# Substitutions in a minibinder against a zinc- or iron-chelating domain-containing protein

The target is a zinc- or iron-chelating domain-containing protein.

Target sequence: MPDLTEKQAKELAEVKAMVETKREKLGVKYDRYISRVVAVLRANNAAFETMTDEEIVELVRLVDVIGEESRGIMKKLGEYCMHCGWCCSQTNKIVVTKEDTERISRALKQKTEDLFIFDGQEWSMKKMRPCLWWNPKNGHCTIYNIRPQVCRLWPIAVNEIGQKMVHSVSQCSYAVMVLASKVIRYLQAPALK

Starting binder sequence: SQYEREFERLLEKFPDRNDPRVRELERRLERAKREGGSEEEFFVLLMMFMFALMKQDGWRVDQ

Predicted complex (target, then binder):
């Protein structure tokens, strides 16, 4: 039975190696994230009713490490952030651009040094866990419309080789939704539709 | 229960809350509240509401 060409087998092996590297780096946090994505997929798409849990997990892990496709999904999903506040309250460090510091400091009429730290190479937020602008009463960012560039890109991060990936944070419903949507889109790939 | 603010925000955004799919999800939510559903059950319900809203807004996740 013919399976894969040699080129296809090599490409698949490379993707599988990327998956194993990510699983090793993140450990059980990654498994928890993938498990939530699987549960959401099963609940929302009949195509997964005939797949085993192991098959869905494998598919989700493979799709997770494939870059670039997330950008189109992100544009459609950008207004569905649930404002749960996890990234605002739990992130240890947020690196910002110099332009972010100038824009925010000017808008708030506060000194840049009161809000941000420069360590000689990069700017970052001075207060985290929680962020100064996270309102715990309602979960909202009080400067949402002028928030730093990295916060506008959340849940997208850039990996070591420059690919845009989804942050593997099970607590962020937005990150779960983005990966789930990416998986559904891959099942609808041009070869079949 | 978990995610109560998120459910309120989502429900207010629906163009058509009489959609049978949305009514079924509301029924499941009320059942889960009454019976003391787990955090995971509420998380999945929240995601189901979100996908339903996206569909009413004309965004096809399965495109």
């Amino acid at each position: 039975m013919p399976d894969l060409t040699e080129k296809q087998a090599k490409e698949l092996a490379e993707v599988k190696a990327m998956v194993e590297t990510k699983r090793e780096k993140l450990g059980v946090k990654y498994d928890r994230y993938i498990s939530r994505v699987v549960a959401v997929l099963r609940a929302n798409n009949a195509a997964f009713e005939t797949m085993t849990d192991e098959e869905i997990v494998e598919l989700v892990r493979l799709v997770d490490v494939i870059g670039e496709e997330s950008r189109g999904i992100m544009k459609k999903l950008g207004e569905y952030c649930m404002h749960c506040g996890w990234c605002c309250s739990q992130t240890n460090k947020i690196v910002v651009t110099k332009e972010d510091t100038e824009r925010i400091s000017r808008a708030l009429k506060q000194k840049t040094e009161d809000l941000f730290i420069f360590d000689g190479q990069e700017w970052s937020m001075k207060k985290m866990r929680p962020c100064l602008w996270w309102n715990p009463k309602n979960g909202h960012c009080t400067i949402y419309n002028i928030r730093p560039q990295v916060c506008r890109l959340w849940p997208i991060a850039v990996n070591e080789i420059g690919q845009k990936m989804v942050h593997s944070v099970s607590q962020c419903s937005y990150a779960v939704m983005v990966l789930a949507s990416k998986v559904i889109r891959y099942l609808q790939a041009p070869a079949l539709k | 229960s978990q995610y109560e603010r998120e459910f309120e925000r989502l429900l207010e955004k629906f163009p058509d809350r009489n959609d049978p799919r949305v009514r079924e999800l509301e029924r499941r939510l009320e059942r889960a509240k009454r019976e003391g559903g787990s955090e995971e059950e509420f998380f999945v319900l929240l995601m189901m509401f979100m996908f339903a809203l996206m569909k009413q807004d004309g965004w096809r996740v399965d495109q």

All structures and binding effects described here are computed predictions, not measurements.

## Design 1: E39L and M47V

The starting binder is the first working design. In its third helix, E39 forms a salt bridge with target R36, and M47 rests against target V40, S173, V176 and M177. For the binder in complex with the target, E39L with M47V is a predicted affinity-enhancing change.

L39 only grazes R36, while V47 keeps all the old partners except V176. Binder F43, M50 and F51 gain contacts, although M50 loses target Y80 and binder V61 loses target I184. The shorter valine may let the helix settle differently, but neither substitution can be credited alone. Both are carried forward.

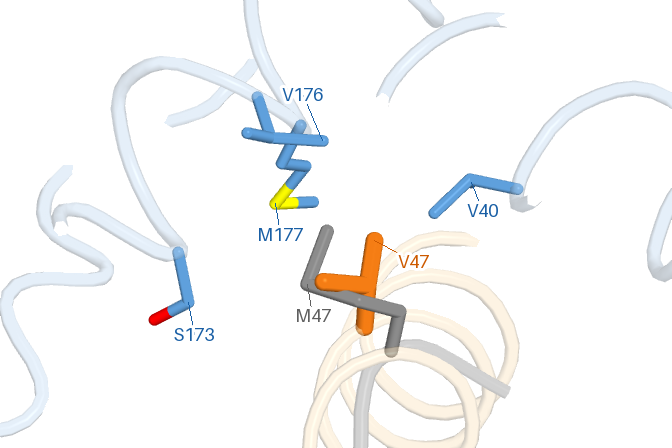
M47V is shown with the old side chain in gray, the new one in orange, and target V40, S173, V176 and M177 in blue. Here and below, any dashes link polar atoms that lie close in one sampled model; the text counts only contacts that most of the models share.

## Design 2: D57R

Binder D57, at the end of helix 3, hydrogen-bonds to target Y80. D57R, compared with the working design, is predicted to reduce affinity greatly.

The variant has no reliable modelled complex. Arginine's length or positive charge may be unwelcome here, though there are no contacts to confirm this. The substitution is dropped.

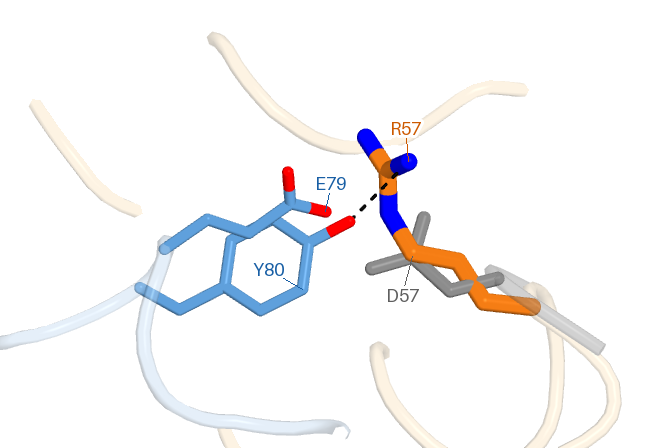
D57R is shown beside target E79 and Y80.

## Design 3: F51M and D57V

In helix 3, binder F51 spreads across target V40, N44, M177, A180, S181 and I184, while D57 bonds to target Y80. The F51M/D57V mutant should, by prediction, bind the target more avidly than the working design.

M51 keeps only M177 and A180, and V57 just brushes target E79 and Y80. Binder V44 now meets target V40 and binder V47 reaches target V176, while binder E40 stops packing against target R36. Flexible methionine may let its neighbors seat better, and removing aspartate may ease repulsion from E79. The two effects cannot be separated, and both substitutions join the working design.

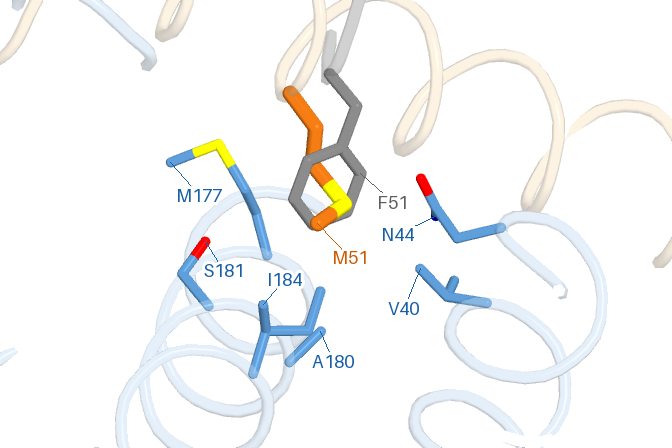
F51M is shown among target V40, N44, M177, A180, S181 and I184.

## Design 4: Y3W and G58D

Binder Y3 and G58 lie in loops and make no lasting contact with the target. In the complex, Y3W with G58D is a predicted affinity-reducing change.

W3 remains unengaged, D58 hydrogen-bonds to target Y80, and binder E40 and M54 gain packing. These gains do not explain the result. The chain may need glycine's flexibility as it leaves helix 3, though tryptophan could also be responsible. Neither substitution is kept.

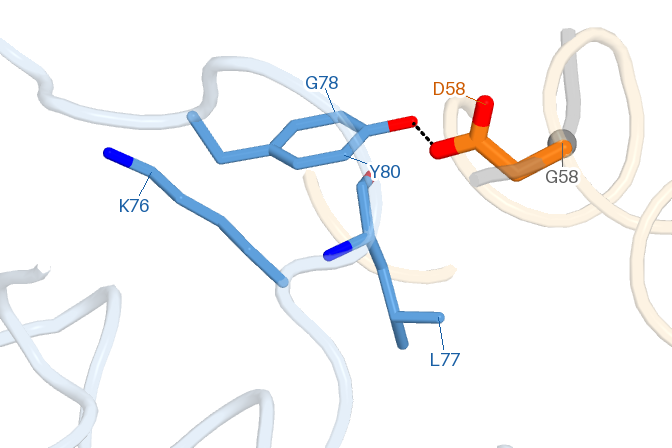
G58D is shown near target K76, L77, G78 and Y80.

## Design 5: R5E and V47K

Binder R5, in helix 1, has no persistent partner in the working design, whereas V47 nestles among target V40, S173, V176 and M177. R5E with V47K is predicted to reduce affinity sharply.

No dependable binding arrangement emerges. The likelier cause is lysine, whose charge would be costly to bury in a largely nonpolar patch, but the charge reversal at position 5 may contribute. Both are discarded.

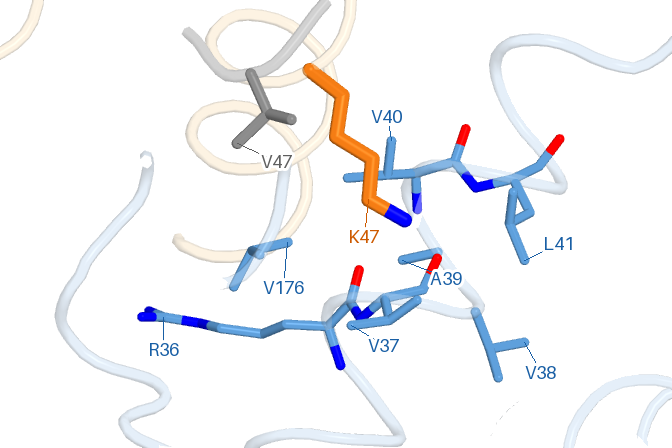
V47K is laid onto the earlier pose, near target R36, A39, V40 and V176.

## Design 6: R5L and L53V

Binder R5 has no regular target contact, and L53 in helix 3 leans on target Y80. The R5L/L53V mutant is expected to bind less avidly than the working design.

L5 finds no partner, V53 still meets Y80, and binder M54 gains target L77, so the contacts offer no clear explanation. Valine may cover the ring less well than leucine, and it is generally less favorable in helices. The working design stands.

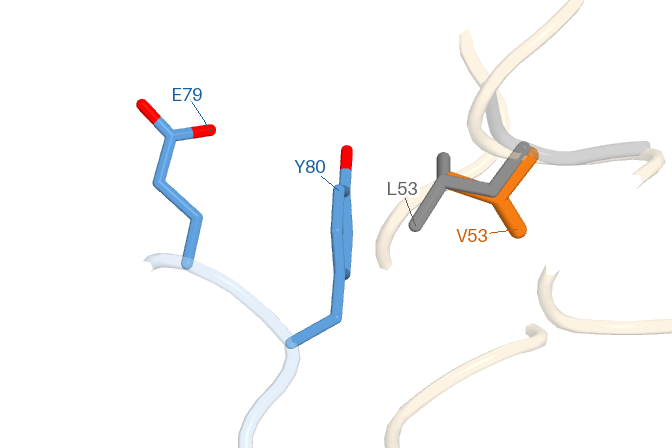
L53V is shown beside target E79 and Y80.

## Design 7: V44Q

Binder V44, in helix 3, sits against target A39 and V40. For the modelled complex, V44Q is a strongly affinity-reducing change.

Q44 makes only glancing contact with target A39, V40 and A43. These small nonpolar side chains offer an amide no hydrogen bonds, so a compact hydrophobic residue probably suits them better. V44 stays.

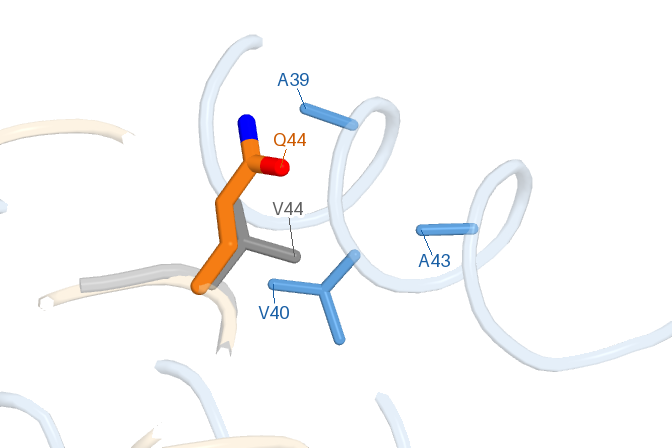
V44Q is shown with target A39, V40 and A43.

## Design 8: F43Y and L46M

In helix 3, binder F43 lies against target R36, S173 and V176, and L46 skims target M82 and S173. F43Y with L46M, compared with the working design, is predicted to lower affinity greatly.

The variant cannot be placed on the target with confidence. Tyrosine's added hydroxyl may lack room or a bonding partner, although methionine's part is unknown. Neither is retained.

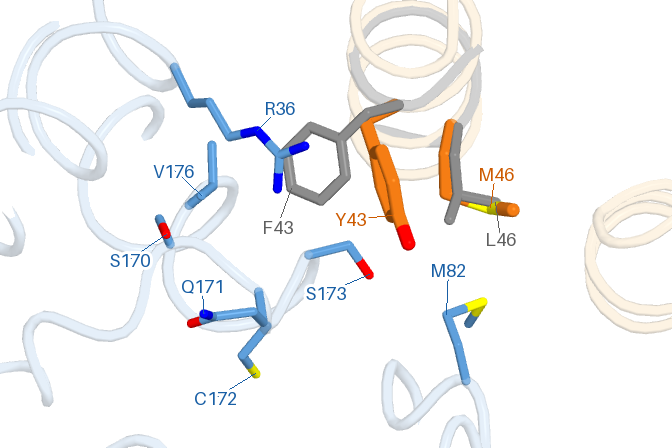
F43Y and L46M are overlaid on the earlier pose, near target R36, M82, S173 and V176.

## Design 9: M50N and G58W

Binder M50, in helix 3, touches target Y80, M82, S173, Y174 and M177, while loop residue G58 has no stable contact. The M50N/G58W mutant is expected to bind far less avidly than the working design.

Its position on the target is uncertain. Short, polar asparagine probably fits poorly among aromatic rings and methionines, and bulky tryptophan may also disturb the loop. Both are set aside.

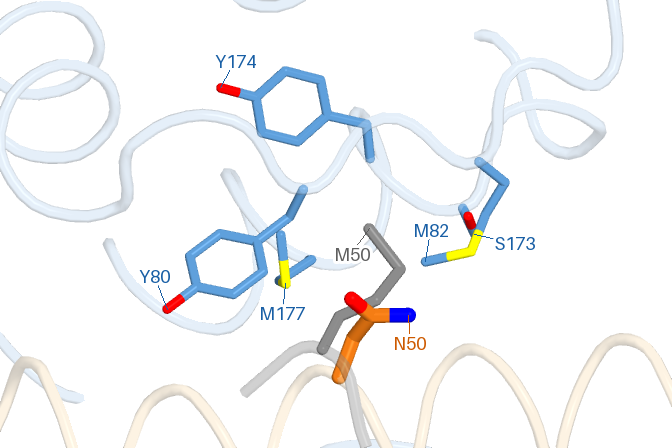
M50N is shown among target Y80, M82, S173, Y174 and M177.

## Design 10: M50I and L53T

Binder M50 occupies that same patch and shares target Y80 with binder L53. In the complex, M50I with L53T is predicted to be a strongly affinity-reducing change.

Again, no trustworthy pose results. Isoleucine is hydrophobic but lacks methionine's reach, and threonine offers Y80 less nonpolar surface. Both branch close to the backbone, which may also strain the helix. The working design is unchanged.

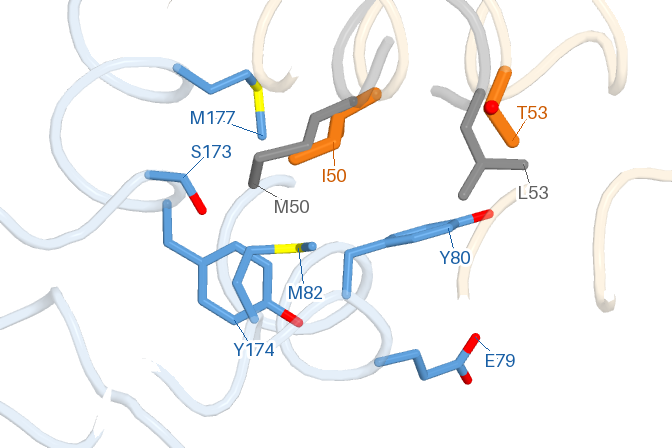
M50I and L53T are shown with target E79, Y80, M82, S173, Y174 and M177.

## Design 11: L10R and D62K

Binder L10, in helix 1, contacts target M82, while D62 in the tail has no consistent partner. L10R with D62K, compared with the working design, is predicted to reduce affinity severely.

The complex is not reliably defined. Arginine may spoil the nonpolar contact with M82, or reversing the tail's charge may be unfavorable. Neither substitution goes forward.

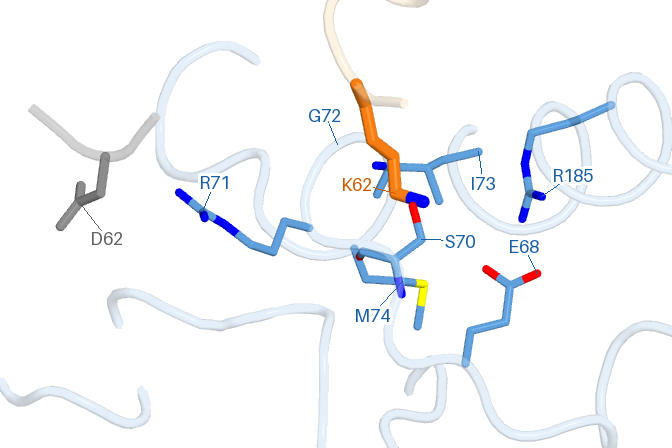
D62K is laid onto the earlier pose, near target E68, R71, G72 and R185.

## Design 12: M54A

Binder M54, in helix 3, touches target Y80. The M54A mutant should, by prediction, bind more avidly than the working design.

A54 keeps the Y80 contact, and binder Q63 now reaches target K75. A methyl group appears sufficient here, and alanine may relieve crowding while favoring the helix. M54A enters the working design.

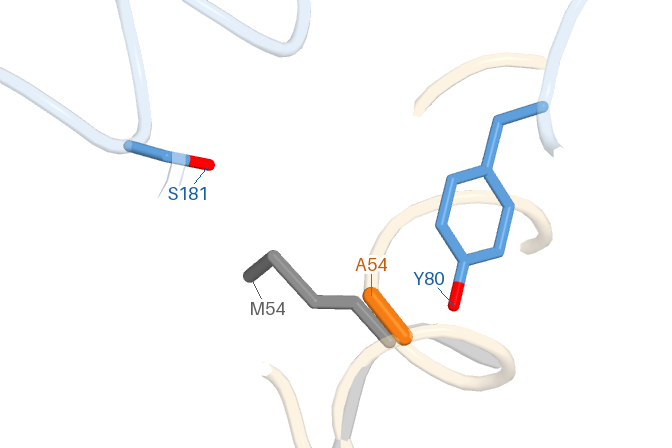
M54A is shown with target Y80 and S181.

## Design 13: E4I

Binder E4, in helix 1, makes no sustained contact with the target. For the modelled complex, E4I is a strongly affinity-reducing change.

No convincing pose is found, and interface contacts do not explain the loss. Glutamate may support the binder's own fold, since negative charge often stabilizes the start of a helix. E4 is retained.

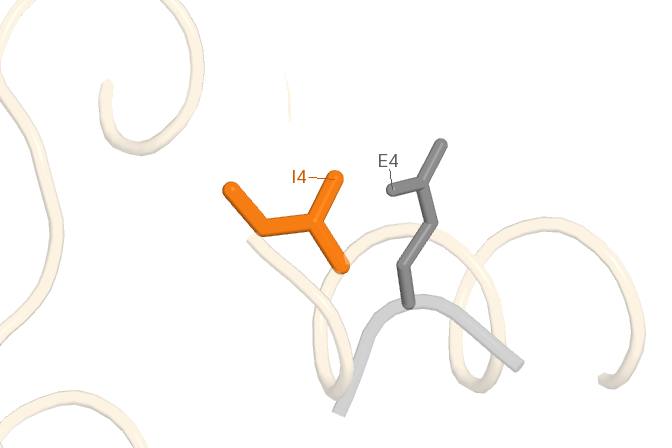
E4I is overlaid on the earlier pose, with no target residue close enough to draw.

## Design 14: M48A

Binder M48, in helix 3, rests on target A43. M48A, compared with the working design, is predicted to reduce affinity.

A48 loses A43 and only grazes target N44. Binder R21 gains a hydrogen bond to N44, while binder Q63 loses target K75. Methionine's length seems useful here, unlike at position 54, so M48 stays.

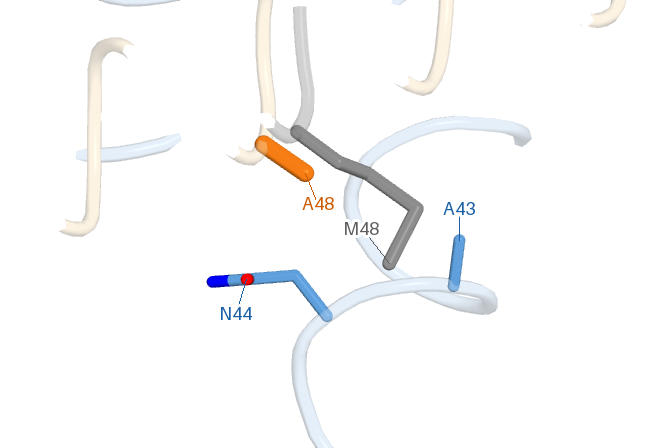
M48A is shown beside target A43 and N44.

## Design 15: V61P and D62S

In the binder's tail, V61 lightly touches target G72, K75 and R185, and D62 brushes G72. The V61P/D62S mutant is expected to bind far less avidly than the working design.

There is no dependable pose, and such faint contacts hardly account for the loss. Proline's rigidity or the removal of a negative charge could matter. Both substitutions are dropped.

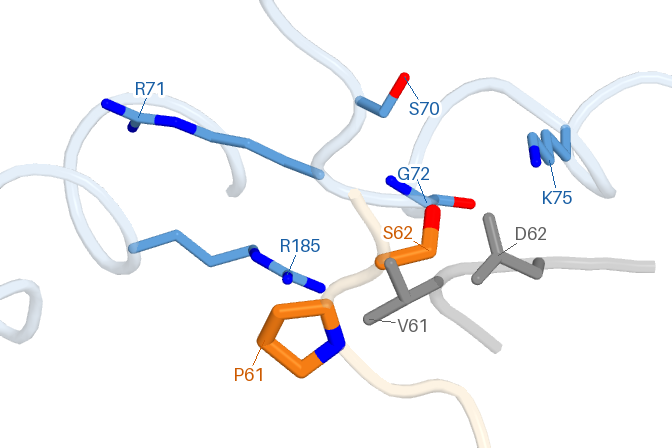
V61P and D62S are laid onto the earlier pose, near target S70, R71, G72, K75 and R185.

## Design 16: V44Q and D62E

Binder V44 now rests on target V40, while D62 skims target G72. In the complex, V44Q with D62E is predicted to be a strongly affinity-reducing change.

The binding arrangement is unresolved. V44Q alone carries a large penalty in design 7 and could explain this one, so little can be inferred about D62E. Neither is kept.

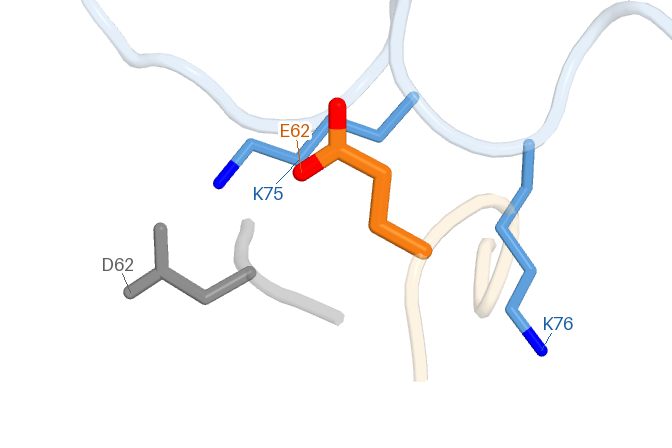
D62E is overlaid on the earlier pose, near target K75 and K76.

## Design 17: M48A and V61P

Binder M48 contacts target A43, and V61 grazes target G72, K75 and R185. M48A with V61P, compared with the working design, is predicted to reduce affinity.

A48 again scarcely reaches target N44, while P61 settles against target S181 and R185. The result resembles M48A alone, suggesting that proline is tolerable and that the larger loss in design 15 involves D62S or that particular pairing. The working design stands.

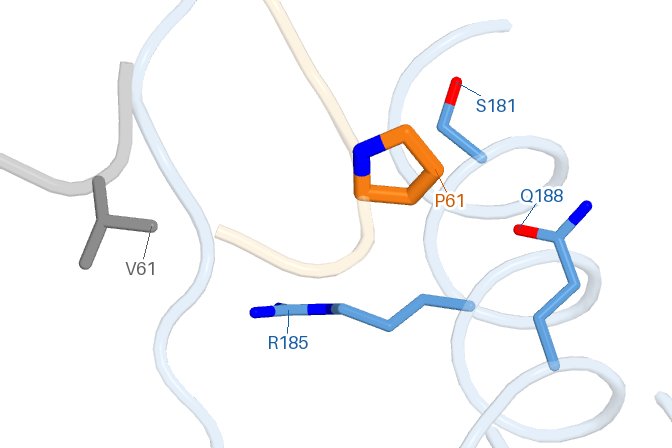
V61P is shown near target S181, R185 and Q188, with the old binder laid onto the new pose.

## The final design and the target's preferences

Design 12 is the best overall, carrying E39L, M47V, F51M, M54A and D57V. It is predicted to bind far better than the starting binder, and its interface is modelled with confidence.

Final binder sequence: SQYEREFERLLEKFPDRNDPRVRELERRLERAKREGGSLEEFFVLLVMFMMALAKQVGWRVDQ

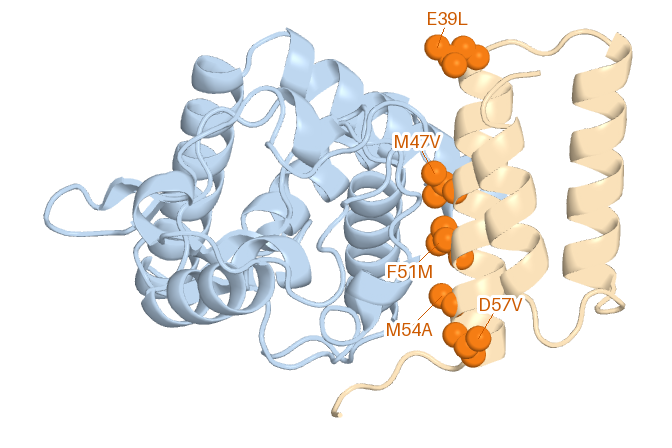
The final complex shows the target in pale blue and the binder in pale orange, with side chains that differ from the start as orange spheres.

The predictions favor a hydrophobic face on binder helix 3, with each side chain sized to its site. F43 lies against target R36, S173 and V176, compact V44 and V47 cover target V40, and flexible M50 spans target M82, S173, Y174 and M177. Methionine's reach is favored at binder position 48, and M51 adds contact with target N44 and M177. Binder L53 and the small A54 meet target Y80, with a neutral valine nearby at position 57. Of the retained substitutions, only M54A shows its benefit in isolation.

Around this face, binder E40 forms salt bridges with target R32 and R36, R9 hydrogen-bonds to target H140, and E6 and L10 contact target M82. In the tail, W59 lies against target L77, M177 and S181.

The predictions disfavor glutamine at binder position 44, alanine at 48, arginine at 57 and isoleucine at 4. Paired substitutions also suggest, less certainly, avoiding added polarity or charge at 10, 43, 47 and 50, branching near the backbone at 50 and 53, and replacement of G58 or D62.